The target is the molybdopterin synthase sulfur carrier subunit from Gammaproteobacteria.

Target sequence: MITVLFFAKYRELLGTEQLQLEAESFSSVRDIAQHLSQQGSEWHSIFEQANTMVAVNQKMAKLDSPIQDGDELAFFPPVTGG

Starting antibody Fv, numbered sequentially along each chain: VH: QVQLVQSGAEVKKPGSSVKVSCKASGYTFDVLIIHWVRQAPGQGLEWIGYIFAIIDHIEYNQKFKDKATITADESTNTAYMELSSLRSEDTAVYYCARLGNKSAYWGQGTLVTVSS VL: DIQMTQSPSTLSASVGDRVTITCSASSSISYLHWYQQKPGKAPKLLIYTTSKLQSGVPARFSGSGSGTEFTLTISSLQPDDFATYYCHQNYALRQTFGQGTKVEVK

Backbone model:
Amino acid sequence: MITVLFFAKYRELLGTEQLQLEAESFSSVRDIAQHLSQQGSEWHSIFEQANTMVAVNQKMAKLDSPIQDGDELAFFPPVTGG
Amino acid sequence: QVQLVQSGAEVKKPGSSVKVSCKASGYTFDVLIIHWVRQAPGQGLEWIGYIFAIIDHIEYNQKFKDKATITADESTNTAYMELSSLRSEDTAVYYCARLGNKSAYWGQGTLVTVSS
Amino acid sequence: DIQMTQSPSTLSASVGDRVTITCSASSSISYLHWYQQKPGKAPKLLIYTTSKLQSGVPARFSGSGSGTEFTLTISSLQPDDFATYYCHQNYALRQTFGQGTKVEVK
Repeated sequence: MITVLFFAKYRELLGTEQLQLEAESFSSVRDIAQHLSQQGSEWHSIFEQANTMVAVNQKMAKLDSPIQDGDELAFFPPVTGG
Repeated sequence: QVQLVQSGAEVKKPGSSVKVSCKASGYTFDVLIIHWVRQAPGQGLEWIGYIFAIIDHIEYNQKFKDKATITADESTNTAYMELSSLRSEDTAVYYCARLGNKSAYWGQGTLVTVSS
Repeated sequence: DIQMTQSPSTLSASVGDRVTITCSASSSISYLHWYQQKPGKAPKLLIYTTSKLQSGVPARFSGSGSGTEFTLTISSLQPDDFATYYCHQNYALRQTFGQGTKVEVK
């Protein structure tokens, strides 16, 4: 199981704060982002933004970051105003 | 390795307030997500809330939303919790914590004692 | 908010006993976590995402469950295992702990 969390405007846009995904289907953040972007237009818009931020287990991550069973991902908007 | 160091014990009068600090250390690219949990004497753990500092997102347990104010200073990797209008029932150990799915790190706890 | 109810509240046991602690959620959750706490110390993560053992946790600990019913099992209780155990859900953003189960010497 992989937990995916959504914060701020993403939580409001999607109408959900989290998802559970089967871990064996994904090896990287990119794999998850690509999968989720296919769920609908709201989902696609979040991951189309070049500057959407991601953390894995509360550490800043990148699209190439590896994913393992039990991992927790957080997607959140770009930091503004610091 | 992540460490959470909290400010020292406090003794307070009813009606006053207290601000507990929690400084996180261990590495440079960590997102600062800090939970606060209390434990009254002889009682269980109660989740108070968390702050996701980088986006200034805060969630509270509704029981505590009028009691606790959670803030953070990302530049110092420090979270704060202020308790207002203290009563004897607020006497507890207050922990800060990083609570993830695969790991958890807890501060040493801060005893807040409210007595007249 | 999701309420977590542990059973039993207190459990008296002897070294070597099989110990089972249950945690019931007020609504369905996909996973939860178990913490161990000894007097005067902060809680320690024991089992994450229902059944995964944290690094350094002995194999006598196991977790299982789904939906609203979850269990923590100690297959053969050891002296180091006398402690209070809490279930914890972070399935929702507003998190909750069970009320705790104290495992004490019979």

All structures and changes in binding described here are computational predictions, unconfirmed by measurement.

## Round 1: heavy-chain 50, 57 and 98

The heavy chain takes Y to T at position 50, H to Y at 57 and R to Y at 98. Y50 and H57 lie against target F7, while R98 hydrogen-bonds to target Q58, including its backbone. Carrying these changes, the binder is predicted to bind more weakly than the starting design, which remains the template. No reliable pose emerges, and disturbing either site could be responsible.

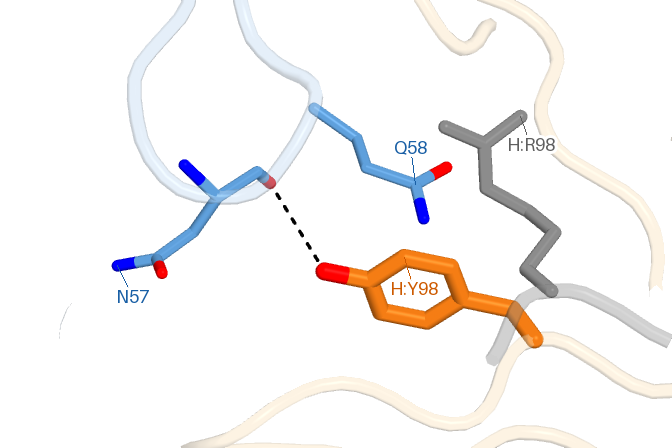
Heavy-chain R to Y at position 98 near target N57 and Q58, with the old side chain gray, the new one orange and target residues blue. Each close-up shows one of several predicted models, with close polar atoms joined by dashes; only those that persist from model to model count as bonds in the text.

## Round 2: heavy-chain 54

The change is I to V at heavy-chain position 54, in CDR-H2, where I54 contacts target V79. The prediction is an equivalent binder, and the template stays. Valine still reaches V79, so the extra carbon seems dispensable, although light-chain Y31 loses touch with target Q20.

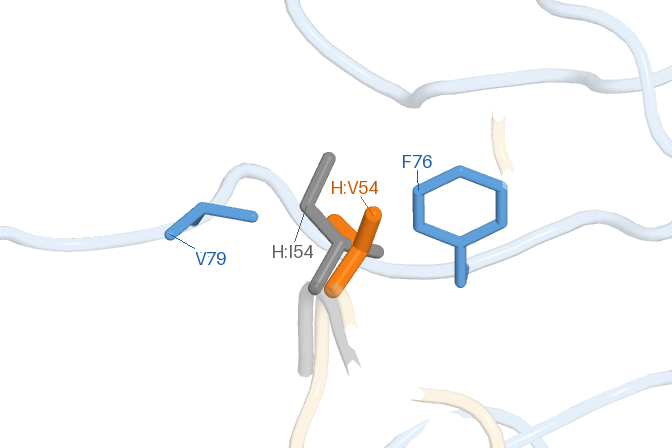
Heavy-chain I to V at position 54, with target F76 and V79.

## Round 3: heavy-chain 28, 29 and 99, light-chain 31

The heavy chain takes T to S at position 28, F to S at 29 and L to I at 99; the light chain takes Y to N at 31. Heavy-chain T28 and F29 have no lasting contacts, and L99 grazes target Q58. Light-chain Y31 hydrogen-bonds to target T3 and rests against Q20.

The set is predicted to stabilize binding and becomes the template. Heavy-chain S29 now pairs backbones with target M60, I99 makes a backbone hydrogen bond to Q58, and D30 forms a salt bridge with K59. Light-chain N31 only brushes its partners, but neighboring S30 hydrogen-bonds to Q20. A closer backbone fit along target Q58 to M60 may explain the gain, though no single change can be credited.

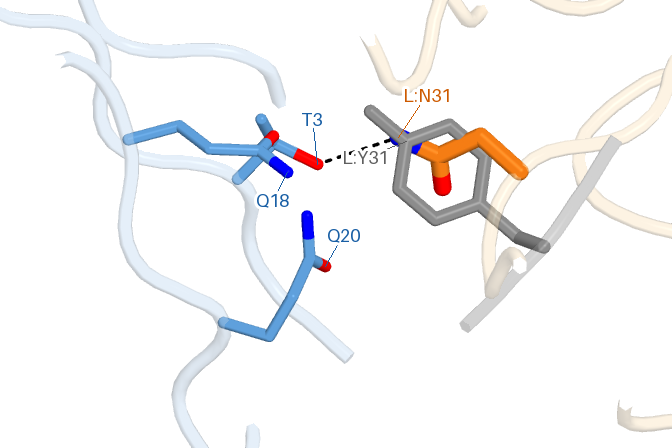
Light-chain Y to N at position 31, with target T3, Q18 and Q20.

## Round 4: heavy-chain 29, 33 and 54, light-chain 30

The heavy chain takes S to N at position 29, I to H at 33 and I to S at 54; the light chain takes S to N at 30. The old residues contact target M60, Q58, V79 and Q20, respectively. Predicted affinity falls far below the template's, and the set is dropped. The pose is too uncertain to interpret, but replacing two nonpolar contact residues with polar ones is a plausible cost.

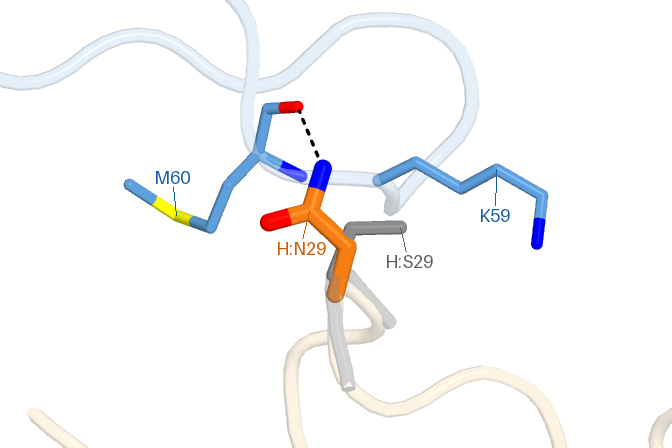
Heavy-chain S to N at position 29, with target K59 and M60.

## Round 5: heavy-chain 32

The change is L to A at heavy-chain position 32, a CDR-H1 residue with no persistent target contact. With alanine, the modelled interaction is stronger, and this becomes the template.

A32 only skims target Q58, but its neighbors rearrange. Heavy-chain S29 and I33 gain hydrogen bonds to Q58, and V31 reaches target A55. The heavy-chain D30 salt bridge and the backbone pairings of S29 and V31 disappear. The smaller side chain probably lets the loop settle more favorably around Q58.

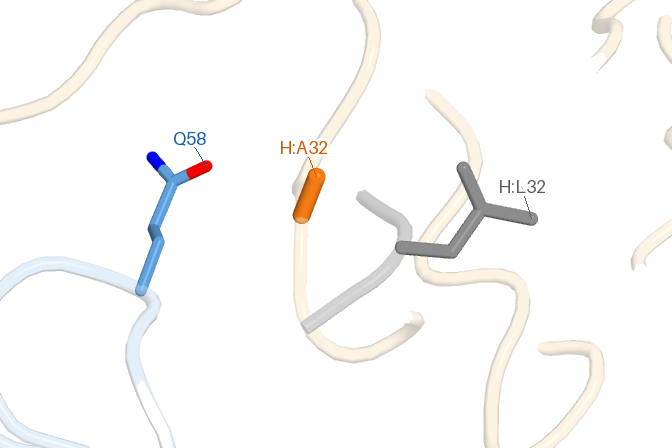
Heavy-chain L to A at position 32, with target Q58.

## Round 6: heavy-chain 101

The change is N to Y at heavy-chain position 101, in CDR-H3. N101 hydrogen-bonds to target T3 and leans on E72. The computed verdict is an impaired binder, so asparagine stays. Tyrosine touches both residues and adds a backbone hydrogen bond to E72, but loses the bond to T3. This polar strand surface seems to suit a compact amide better than a ring.

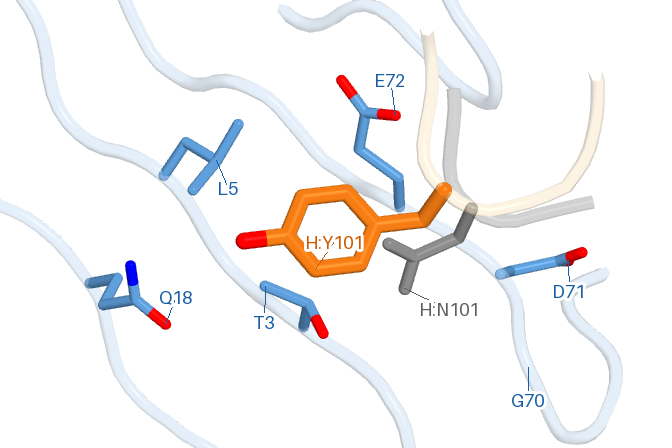
Heavy-chain N to Y at position 101, with target T3, E72 and their neighbors.

## Round 7: heavy-chain 98

The change is R to S at heavy-chain position 98. R98 lies against target Q58 and hydrogen-bonds to both its side chain and its backbone. The change is predicted to destabilize binding and is not kept. Serine still bonds to Q58, but the backbone bond and packing go, and CDR-H1 contacts shift. Arginine's reach and multiple donors probably hold Q58 in a way a short hydroxyl cannot.

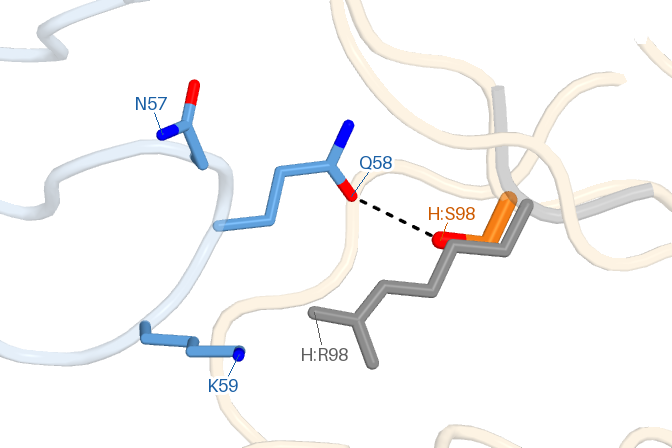
Heavy-chain R to S at position 98, with target N57, Q58 and K59.

## Round 8: heavy-chain 54 and 56, light-chain 91

The heavy chain takes I to V at position 54 and D to N at 56; the light chain takes Y to S at 91. Heavy-chain I54 touches target F76 and V79, while D56 has no regular partner. Light-chain Y91 contacts target Q20 and makes a backbone hydrogen bond to Q18.

Against the template, these changes raise predicted affinity, and all are carried forward. Heavy-chain V54 keeps F76, and N56 remains out of contact. Light-chain S91 keeps the Q18 bond, while N90 and L93 add backbone hydrogen bonds to target Q18 and E17. Removing the ring may let CDR-L3 sit closer. Valine alone was neutral earlier, which points toward the other two changes without separating them.

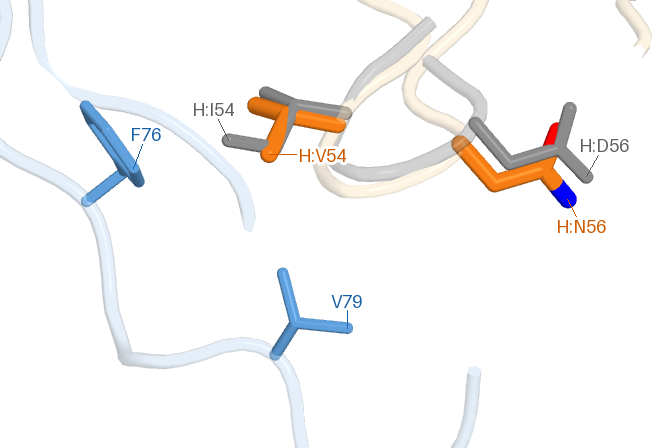
Heavy-chain I to V at position 54 and D to N at 56, with target F76 and V79.

## Round 9: heavy-chain 32

The change is A to L at heavy-chain position 32, where alanine lightly touches target Q58. Carrying leucine, the binder is expected to bind more weakly, so alanine remains. L32 finds no stable partner, heavy-chain I33 loses its hydrogen bond to Q58, and R98 loses its packing there. This mirrors round 5 and suggests that bulk here displaces the neighbors.

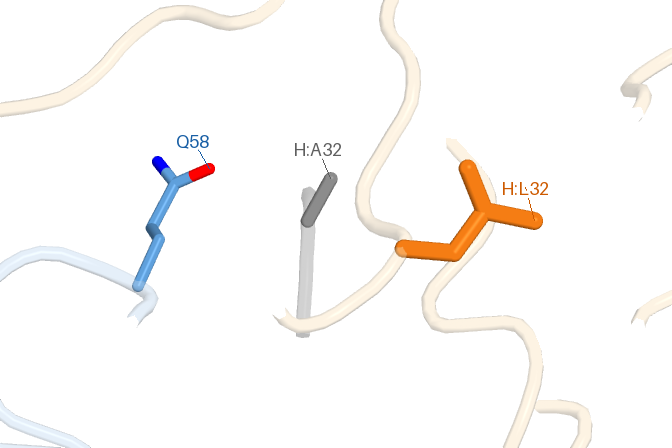
Heavy-chain A to L at position 32, with target Q58.

## Round 10: light-chain 29

The change is I to V at light-chain position 29, a CDR-L1 residue that does not engage the target. The prediction is an improved binder, which becomes the template.

Valine makes no contact either. Light-chain A92 now touches target E17 and makes a backbone hydrogen bond to Q18, replacing the bonds from light-chain N90, S91 and L93. Heavy-chain K102 gains a hydrogen bond to the backbone of target D69. The effect looks indirect, perhaps through repacking beneath the light-chain loops.

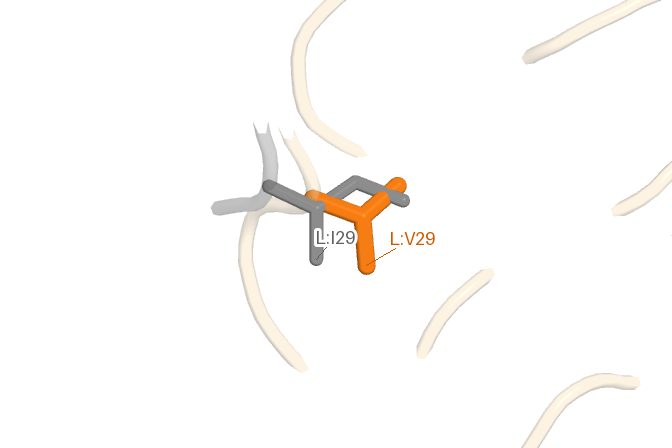
Light-chain I to V at position 29, with no target residue near enough to draw.

## Round 11: heavy-chain 33, 99 and 101

The heavy chain takes I to V at position 33, I to A at 99 and N to D at 101. Both isoleucines make backbone hydrogen bonds to target Q58, and N101 bonds to T3. The set is predicted to be strongly destabilizing and is discarded. No dependable pose is found. Trimming side chains around Q58 could contribute, as could placing a negative charge near target D71 and E72.

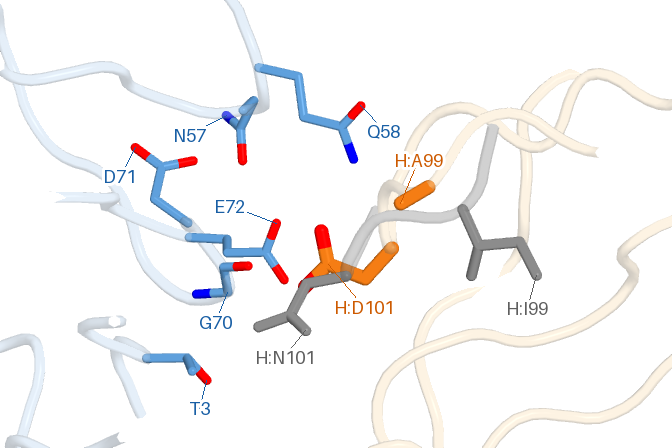
Heavy-chain N to D at position 101 and I to A at 99, laid onto the template's pose, with target T3, Q58, D71 and E72.

## Round 12: light-chain 30

The change is S to A at light-chain position 30, which rests against target Q20. Predicted affinity stays near baseline, and the template keeps serine. Alanine makes the same contact, so the hydroxyl appears to add little here.

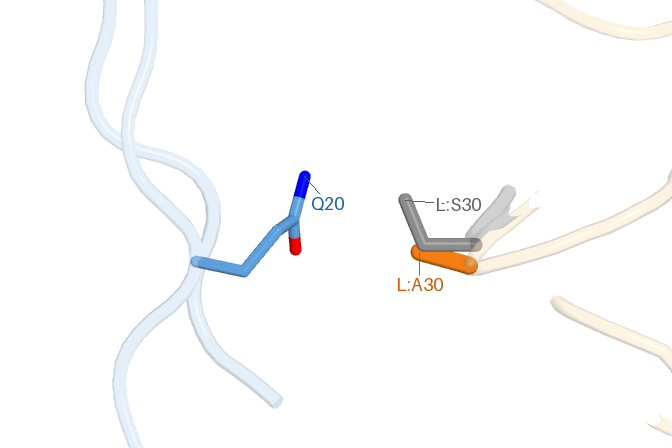
Light-chain S to A at position 30, with target Q20.

## Round 13: heavy-chain 53 and 104, light-chain 91

The heavy chain takes A to P at position 53 and A to S at 104; the light chain takes S to Y at 91. Neither alanine contacts the target, and light-chain S91 just brushes target Q18. The modelled interaction is far weaker than the template's, and the set is dropped.

Light-chain Y91 makes a backbone hydrogen bond to Q18 and reaches Q20, but A92 loses its hold on target E17 and Q18. That trade may be costly. The heavy-chain changes make no contacts, though proline could distort CDR-H2.

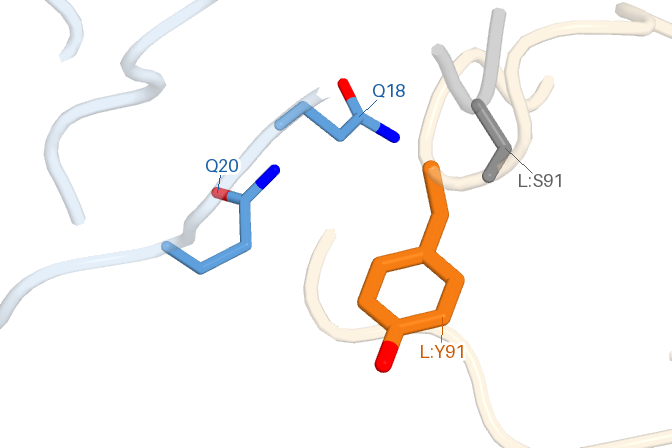
Light-chain S to Y at position 91, with target Q18 and Q20.

## Round 14: heavy-chain 29, 31 and 59, light-chain 91

The heavy chain takes S to N at position 29, V to L at 31 and E to K at 59; the light chain takes S to Q at 91. In this template, heavy-chain S29 and V31 again pair backbones with target M60 and Q58, and E59 forms a salt bridge with R11. Light-chain S91 grazes target Q18.

The computed verdict is an impaired binder, and the template stands. Both backbone pairings survive, and light-chain Q91 stays marginal. The new heavy-chain lysine finds target E17 but sits close to the like-charged R11, which also loses its hydrogen bond from heavy-chain H57. The charge reversal is the likeliest cause, though it is not tested alone.

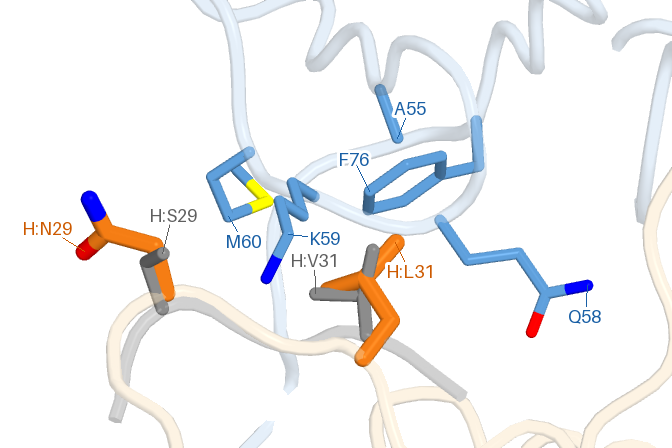
Heavy-chain V to L at position 31 and S to N at 29, with target A55, Q58, K59, M60 and F76.

## Round 15: heavy-chain 100

The change is G to T at heavy-chain position 100, where glycine skims target Q58 and E72. It is predicted to be neutral for binding and is not adopted. Threonine settles against target N57 and Q58 while heavy-chain N101 loses contact with E72, so gain and loss may cancel.

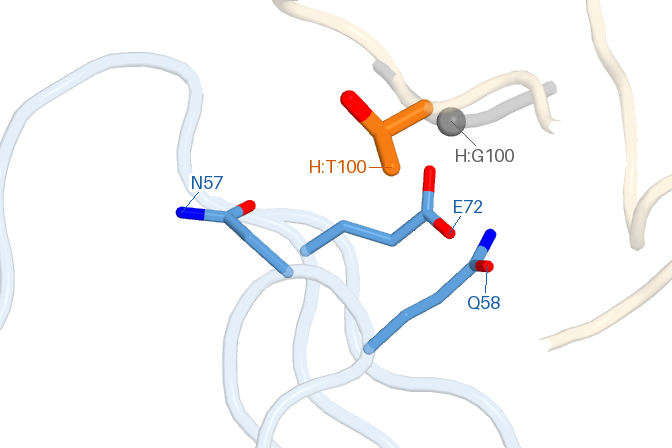
Heavy-chain G to T at position 100, with target N57, Q58 and E72.

## Round 16: heavy-chain 31

The change is V to Y at heavy-chain position 31. V31 lies along target Q58, K59 and M60 and pairs backbones with Q58. Tyrosine sharply lowers predicted affinity, so valine stays.

The ring reaches target A55 and F76, but the backbone pairing breaks. Heavy-chain R98 also loses its packing and a hydrogen bond at Q58, and H57 loses its bond to target R11. Leucine reached the same residues in round 14 with the pairing intact, suggesting that tyrosine is too large.

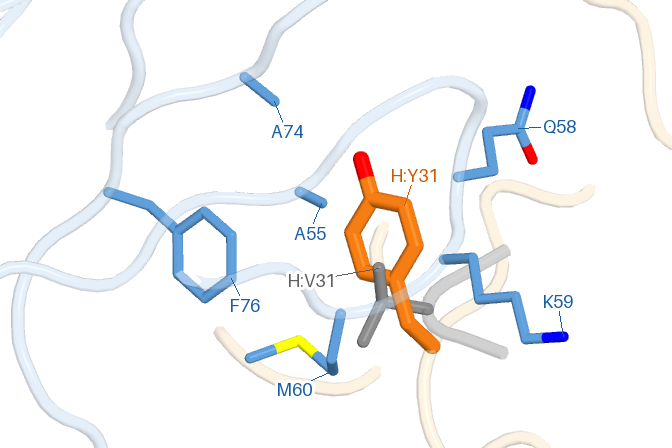
Heavy-chain V to Y at position 31, with target A55, Q58, M60 and F76.

## Round 17: heavy-chain 104, light-chain 54 and 91

The heavy chain takes A to S at position 104; the light chain takes Q to A at 54 and S to Y at 91. Only light-chain S91 touches the target, faintly, at Q18. This variant is predicted to bind far more weakly and is set aside. Light-chain Y91 again engages target Q18 and Q20 as A92 loses its contacts, and heavy-chain K102 loses its bond to target D69. Tyrosine is suspect, but round 13 also shares the serine at 104.

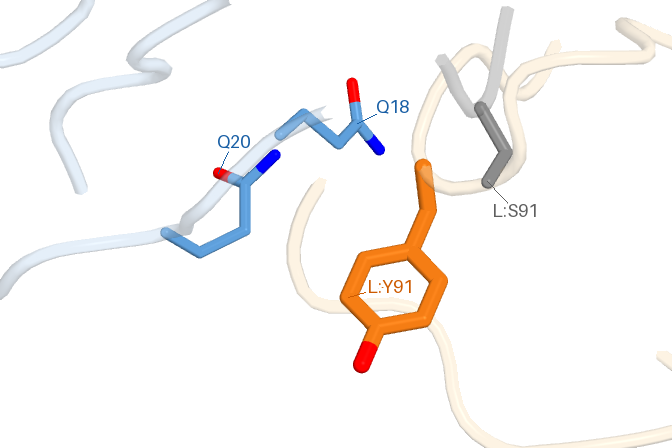
Light-chain S to Y at position 91, with target Q18 and Q20.

## Round 18: heavy-chain 99 and 101, light-chain 91

The heavy chain takes I to K at position 99 and N to Q at 101; the light chain takes S to Y at 91. The old residues contact target Q58, T3 and E72, and Q18, respectively. The prediction is a severely impaired binder, leaving the template unchanged.

Heavy-chain K99 keeps the backbone bond to Q58, but Q101 loses the bond to T3. The light-chain A92 contacts and the heavy-chain K102 bond to target D69 vanish again. Their recurring loss strengthens the inference that tyrosine at light-chain 91 unseats CDR-L3 in this template, although it is never isolated.

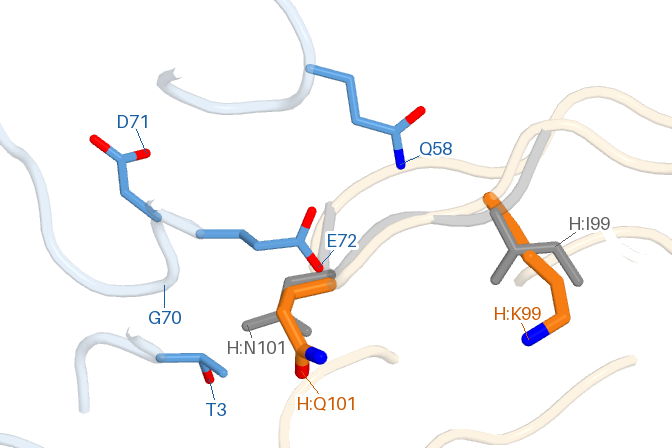
Heavy-chain N to Q at position 101 and I to K at 99, with target T3, Q58, D71 and E72.

## What the predictions favor

The best design is the round 10 template, predicted to bind far better than the start, with a confidently modelled interface. It carries heavy-chain S28, S29, A32, V54, N56 and I99, and light-chain V29, N31 and S91.

Final sequence: VH: QVQLVQSGAEVKKPGSSVKVSCKASGYSSDVAIIHWVRQAPGQGLEWIGYIFAVINHIEYNQKFKDKATITADESTNTAYMELSSLRSEDTAVYYCARIGNKSAYWGQGTLVTVSS VL: DIQMTQSPSTLSASVGDRVTITCSASSSVSNLHWYQQKPGKAPKLLIYTTSKLQSGVPARFSGSGSGTEFTLTISSLQPDDFATYYCHQNSALRQTFGQGTKVEVK

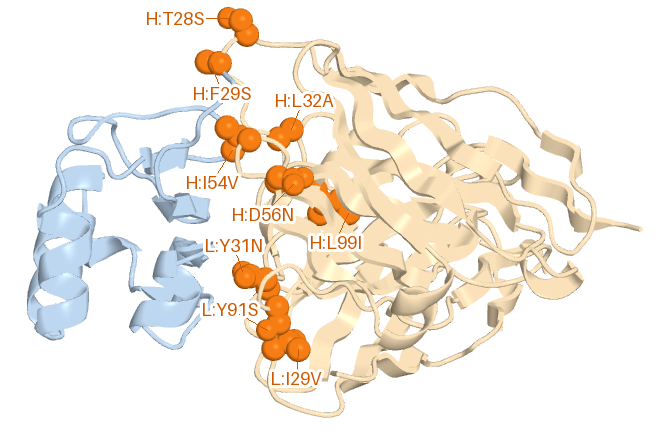
The whole final complex, with the target pale blue, the binder pale orange and side chains that differ from the start as orange spheres.

The predictions favor a close backbone fit along target Q58 to M60, supplied by heavy-chain S29, V31, I33 and I99. Keep a compact nonpolar residue at heavy-chain 31, alanine at 32 and arginine at 98 to hold Q58.

Target F7, F76 and V79 form a hydrophobic patch, covered by heavy-chain Y50, F52, V54, I55 and H57, and by light-chain L93. Aromatic and aliphatic side chains suit it, with either valine or isoleucine at 54.

The polar surroundings favor matched partners: heavy-chain E59 for target R11, heavy-chain N101 for T3, and heavy-chain K102 and light-chain K52 for D71 and D69. Near target E17 to Q20, the modelled fit favors small residues at light-chain 29 and 91, with A92 supplying the backbone bond to Q18.

Avoid tyrosine at heavy-chain 31 or 101, leucine at 32 and serine at 98, each predicted to weaken binding on its own. Treat tyrosine at light-chain 91 and like charges beside target R11 or E72 as probable liabilities, seen only in combinations. A larger side chain that gains contacts is seldom favored here if it costs the hydrogen bonds around it.